Mutating a nanobody against a VRR-NUC domain-containing protein

The target is a VRR-NUC domain-containing protein: MARSSRLESGFQDRLIESLKALFPGCMVFKMDQIQGLPDLLILYGEKWASLECKRSATAKKRPNQDYYVEKMNDMSFSRFVCPENKEEVLNELQQAFQP

The starting nanobody, numbered sequentially along its chain, is: DVQLVESGGGLVQAGGSLRVSCAASGRTSSLLTVGWFRQAPGKEREFVAAILLVNSNTYYADSVKGRFTISRDSAKNTVYLQMNSLKPEDTAVYYCAASDIVLTSPITTAEKYDYWGQGTQVTVSS

Backbone model:
């Protein structure tokens, strides 16, 4: 198994744990049916967000990923998230999910 | 990786105050929870306080509520534990611990913390 794929999966699982702790009752879905969609869709009450997980801030972003993150952020909240920026992203998401 | 170094321990009279510090270095941007634990001679390690870095929410053991305050500095590299109204039973080695996830339901569970410091001794004389 490739090291970078394992690191992203472990990071993603631990991020989901944090999302559920911050937003009790949220639903988190892994989106793997359409190439380029962000990894995670989060539903919280009447609000939603998507997150694309990267192993680092310098990890390459594919063109389809940029398109979906930009478009979904225009609709609600969407970000690339990595270990280096996750505190900031989660803080921003918490603000976006306030009534 | 992440390294945690405690400082500020020492000897203090009962009723006095002391501030211990936890300095984080390395890949500290990945941390989301920082906590303090303590261990007195012959006793198990026990939870003292924790802070969630995302929103600054704080948590305290019942034995220290109202006397201890956990906080984070403006540079975001150091977490403090201000200990007021100290009692002899507060005598212990104080350990800083941290995790790369948000801990809420198990925030008191030492096994959930990924990184640990070496500890700083606090001694409260009667």
């Amino acid at each position: 198994m490739a090291r970078s794929s394992r690191l992203e999966s472990g990071f993603q699982d631990r991020l989901i744990e944090s999302l559920k702790a911050l937003f009790p009752g949220c639903m988190v879905f892994k989106m793997d049916q359409i190439q380029g969609l962000p990894d995670l869709l989060i539903l919280y009450g009447e609000k939603w967000a998507s997150l694309e997980c990267k192993r680092s801030a310098t990890a390459k972003k594919r063109p389809n990923q940029d398109y979906y993150v930009e478009k979904m952020n225009d609709m609600s909240f969407s970000r690339f998230v990595c270990p280096e920026n996750k505190e900031e992203v989660l803080n921003e998401l918490q603000q976006a999910f306030q009534p | 990786d992440v390294q945690l170094v405690e400082s500020g321990g020492g000897l203090v009279q009962a009723g006095g105050s002391l501030r211990v510090s936890c300095a984080a270095s390395g890949r500290t941007s990945s941390l989301l929870t920082v906590g303090w634990f303590r261990q007195a001679p012959g006793k198990e390690r026990e939870f003292v306080a924790a802070i969630l870095l995302v929103n600054s929410n704080t948590y305290y053991a019942d034995s220290v509520k109202g006397r201890f305050t956990i906080s984070r500095d403006s540079a975001k590299n150091t977490v403090y534990l201000q200990m007021n109204s100290l009692k002899p039973e507060d005598t212990a080695v104080y350990y800083c611990a941290a995790s790369d996830i948000v801990l809420t339901s198990p925030i008191t569970t030492a096994e959930k913390y990924d990184y640990w410091g070496q500890g700083t001794q606090v001694t409260v004389s009667s």

Every structure and every change in binding described here is computed by a predictive model, not measured.

The nanobody mutation S99->G, in CDR3, is strongly disfavored by the calculation. S99 only grazes target R14, yet with glycine the model cannot place the nanobody reliably. So slight a contact hardly explains this; glycine may instead loosen the loop. The starting design remains the parent sequence, the best so far, on which each mutant is built.

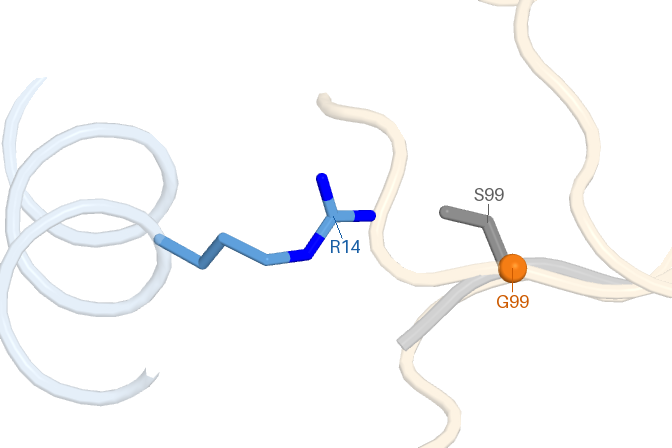
S99->G is overlaid on the parent pose near target R14, with the old side chain gray, the new one orange and target residues blue. Each close-up shows one of several predicted models, with close polar atoms joined by dashes; the text follows the consensus of the predictions, so the two can differ.

D100->E + V102->T, also in CDR3, gives a much poorer predicted binder. In the parent, D100 forms a salt bridge with target R14 and a backbone hydrogen bond to target K86. V102 nestles against target S18, A21 and L22, with a backbone hydrogen bond to S18. The mutant has no dependable pose. Threonine's hydroxyl may suit that largely nonpolar patch badly, but this pair alone cannot assign blame.

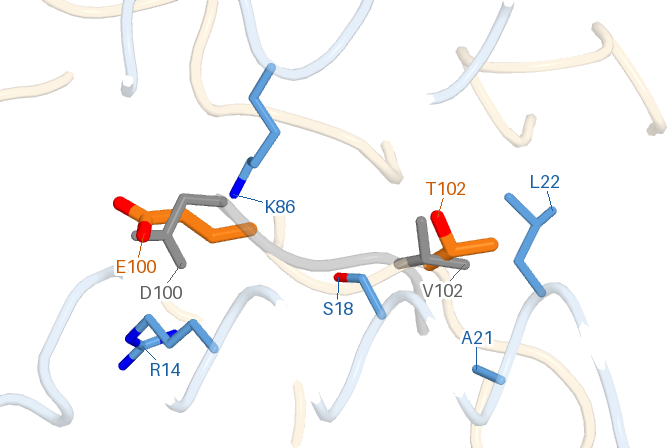
D100->E + V102->T is shown with target R14, S18, A21, L22 and K86.

For S30->D, in CDR1, the predicted effect is positive. Both residues make a backbone hydrogen bond to target K86, so no new contact accounts for the gain. A negative charge near that lysine plausibly helps. D30 joins the parent sequence.

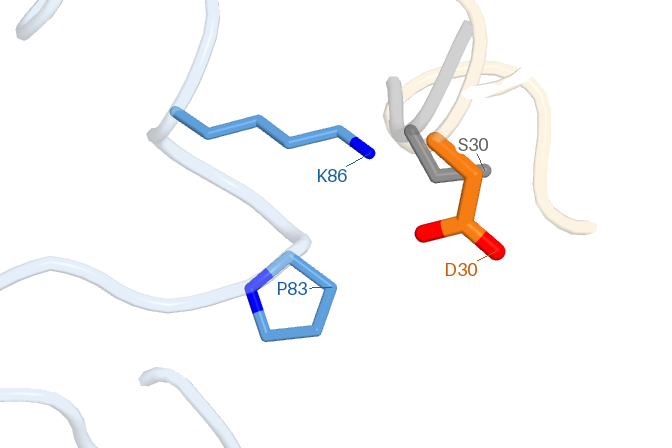
S30->D is shown beside target P83 and K86.

P106->G, in CDR3, is predicted to boost binding. Neither residue touches the target consistently, so the contacts offer no explanation. Removing proline's backbone restraint might let the loop settle more comfortably. G106 is carried forward.

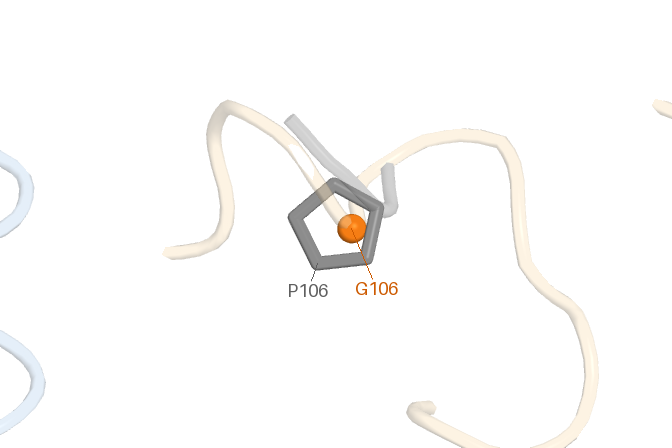
P106->G is shown with no target residue close enough to draw.

V102->S is predicted to diminish binding sharply. Valine's methyl groups lie against the target helix bearing S18, A21 and L22, whereas serine yields no trustworthy complex. A smaller, polar side chain probably cannot cover this patch, and the parent keeps V102.

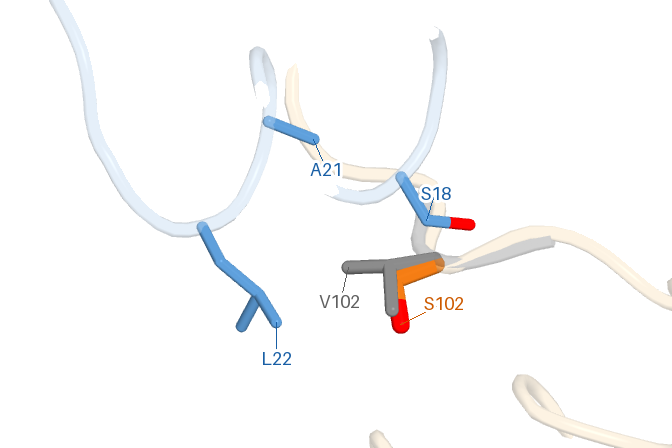
V102->S is overlaid on the parent pose with target S18, A21 and L22.

The CDR1 mutant L32->W is a far poorer predicted binder. Leucine rests against target K86 and E87; tryptophan meets target L15, S18, K86 and L90, and the nanobody shifts. Nanobody S29 and L31 replace D30 in backbone hydrogen bonding to target K86, while V54 in CDR2 loses its packing and backbone hydrogen bond with target N91. The large ring seems to win its contacts by displacing a better arrangement, so L32 stays.

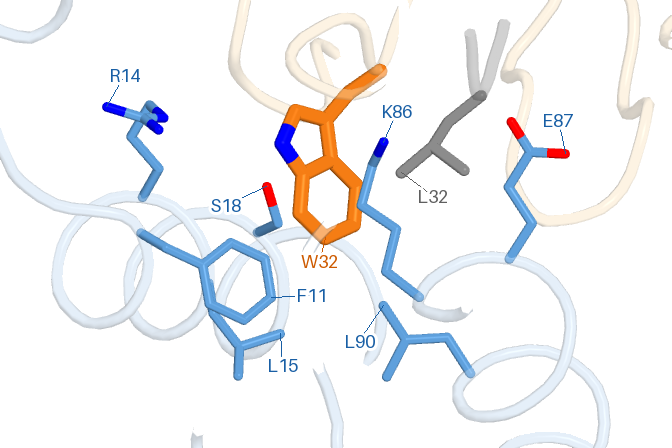
L32->W is shown among target F11, R14, L15, S18, K86, E87 and L90.

With N55->I + D100->P, the predicted effect is strongly negative. In the parent, N55 in CDR2 touches and hydrogen bonds to target Q94, while D100 links target R14 and K86. No convincing pose emerges for the mutant. Isoleucine lacks asparagine's polar amide, and proline removes both a charge and a backbone NH, so either could be responsible.

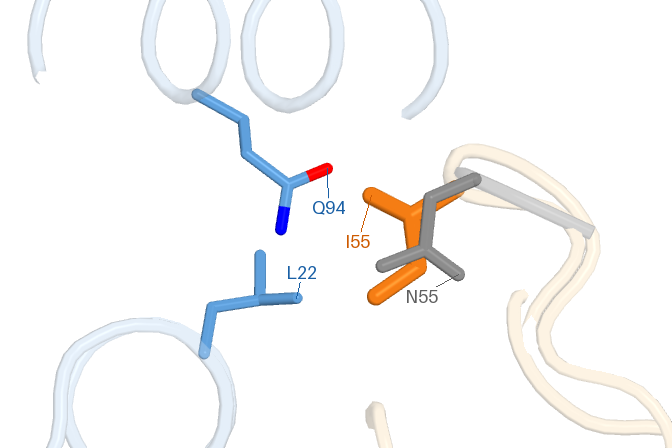
N55->I is overlaid on the parent pose near target L22 and Q94.

N55->Y + V102->Q is heavily disfavored by the calculation. It puts a bulky ring where asparagine meets target Q94 and a long polar chain where valine meets target S18, A21 and L22, and the nanobody's placement becomes uncertain. Both could be poor fits, but their effects cannot be separated. Neither is kept.

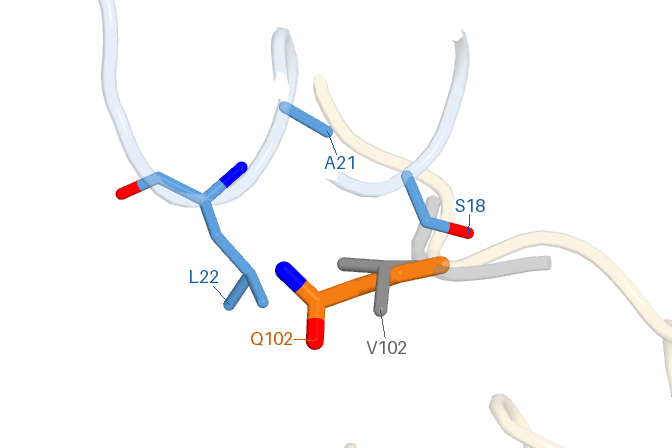
V102->Q is overlaid on the parent pose beside target S18, A21 and L22.

V102->I makes a poorer predicted binder. Isoleucine preserves the backbone hydrogen bond to target S18 and the packing against S18, A21 and L22, so the contacts do not explain the decline. Staying nonpolar may be why it fares better than serine, while its extra carbon may crowd a site that valine already fills.

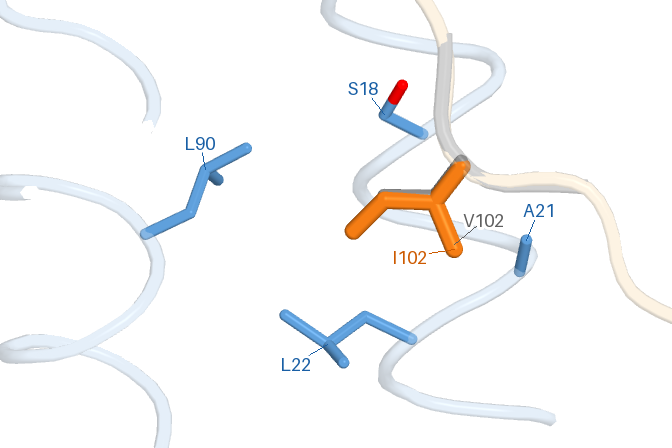
V102->I is shown with target S18, A21, L22 and L90.

D100->E by itself leaves predicted binding about unchanged. Glutamate retains the salt bridge to target R14 and the backbone hydrogen bond to target K86, suggesting that either acid will serve. This points to V102->T as the likelier problem in the earlier pair, although the parent sequence has changed since then. D100 is retained.

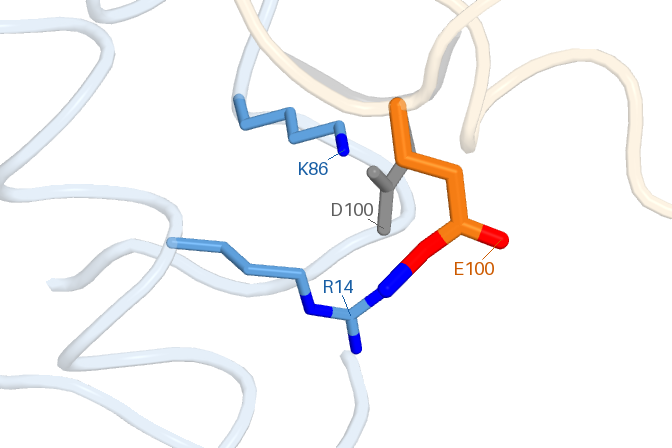
D100->E is shown with target R14 and K86.

V102->G has a large negative predicted effect. Glycine leaves no side chain to cover target S18, A21 and L22, and the model finds no reliable binding arrangement. Lost nonpolar contact and added loop flexibility could both contribute.

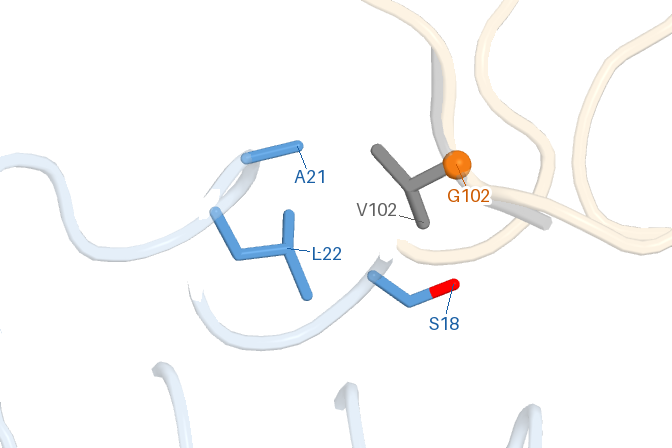
V102->G is overlaid on the parent pose next to target S18, A21 and L22.

L32->A is predicted to diminish binding greatly. Alanine is probably too short to reproduce leucine's contact with target K86 and E87, and the mutant lacks a well-defined pose. Charged residues have hydrocarbon stems, which can offer a useful surface to a leucine. The parent sequence is unchanged.

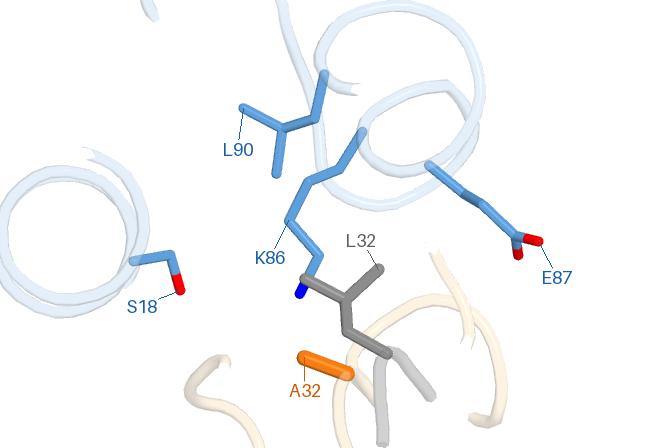
L32->A is shown near target S18, K86, E87 and L90.

L32->Y + D114->N is disfavored by the calculation. Tyrosine keeps contact with target K86 but trades E87 for S18 and L90. In CDR3, neutral N114 gives up the salt bridge that D114 makes with target R14. Backbone hydrogen bonds to target K86 pass from nanobody D30 and D100 to S29 and L31, partly echoing the tryptophan mutant. The cost could come from this rearrangement, the lost charge or both.

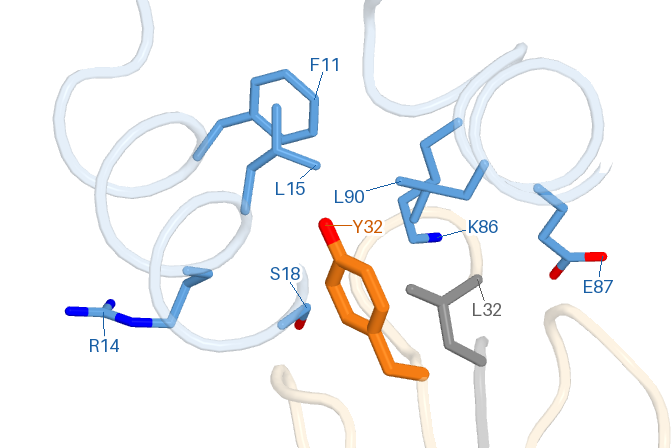
L32->Y is shown among target F11, R14, L15, S18, K86, E87 and L90.

L53->I, in CDR2, produces a much poorer predicted binder. Leucine only brushes target E87, whereas isoleucine sits against it, so the contacts leave the loss unexplained. Branching closer to the backbone may strain the loop. L53 stays.

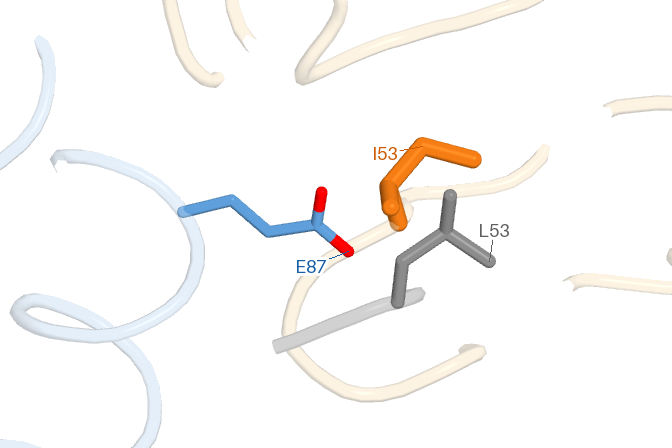
L53->I is shown beside target E87.

L31->I + L103->I is favored by the calculation. Position 31 in CDR1 only skims target E87 before and after, and position 103 in CDR3 has no lasting target contact. The difference appears at nanobody V54, which gains packing against target E87 and a backbone hydrogen bond to target Q94 while losing its packing against N91. The benefit therefore looks indirect, and neither mutation can be credited alone. Both enter the parent sequence.

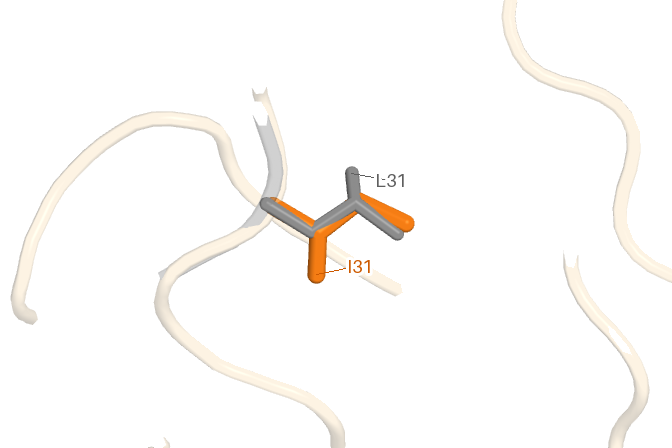
L31->I is shown with no target residue near enough to draw.

For D30->S + I101->L, the predicted effect is negative. S30 keeps the backbone hydrogen bond to target K86, and L101 in CDR3 lies against target R14 and E17 as isoleucine does. Nanobody V54, however, loses its new contacts with target E87 and Q94 and returns to packing against N91. The decline agrees with the earlier preference for aspartate at 30, though I101->L may contribute. Neither mutation is adopted.

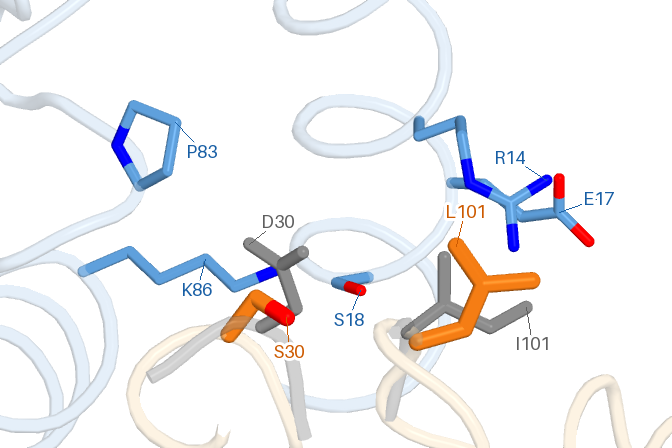
D30->S + I101->L is shown with target R14, E17, S18, P83 and K86.

The best design carries S30->D + L31->I + L103->I + P106->G. It is a far better predicted binder than the starting nanobody, and its interface is modelled with confidence.

Its sequence is: DVQLVESGGGLVQAGGSLRVSCAASGRTSDILTVGWFRQAPGKEREFVAAILLVNSNTYYADSVKGRFTISRDSAKNTVYLQMNSLKPEDTAVYYCAASDIVITSGITTAEKYDYWGQGTQVTVSS

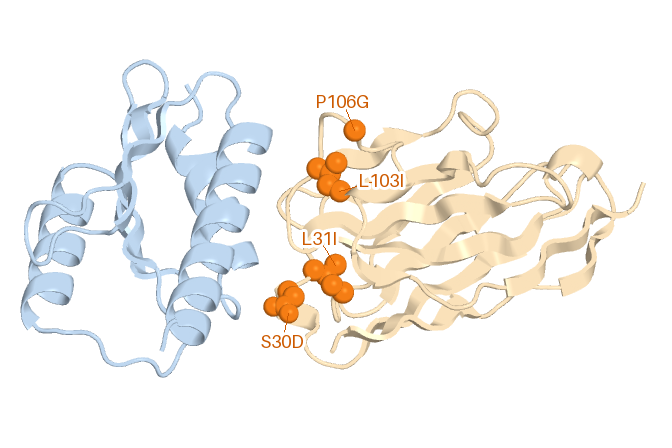
The whole final complex shows the target in pale blue and the nanobody in pale orange, with side chains that differ from the start as orange spheres.

Against this target, the predictions favor closely fitted aliphatic side chains flanked by complementary charges. Nanobody position 102 does best with valine against target S18, A21 and L22: isoleucine is poorer, and serine and glycine are far poorer. Position 32 does best with leucine against target K86 and E87, where alanine appears too small and tryptophan too large. Nanobody V54 covers target L22, E87 and L90 and makes backbone hydrogen bonds to N91 and Q94, though it is never itself mutated.

Around these, the favored model places an acid at nanobody position 100, either aspartate or glutamate, against target R14, and prefers aspartate to serine at 30, near target K86. It also keeps salt bridges from nanobody D114 to target R14 and from framework R72 to target E87, with nanobody I101 against target R14 and E17 and nanobody N55 hydrogen bonded to target Q94. None of those nanobody residues is tested alone.

The predictions thus favor preserving the central contacts and adjusting their surroundings, as with G106 and the I31 and I103 pair. They argue against resizing the side chains at 32 and 102 or making 102 polar. They also disfavor glycine at 99 and isoleucine at 53, positions that matter even though their original residues scarcely reach the target.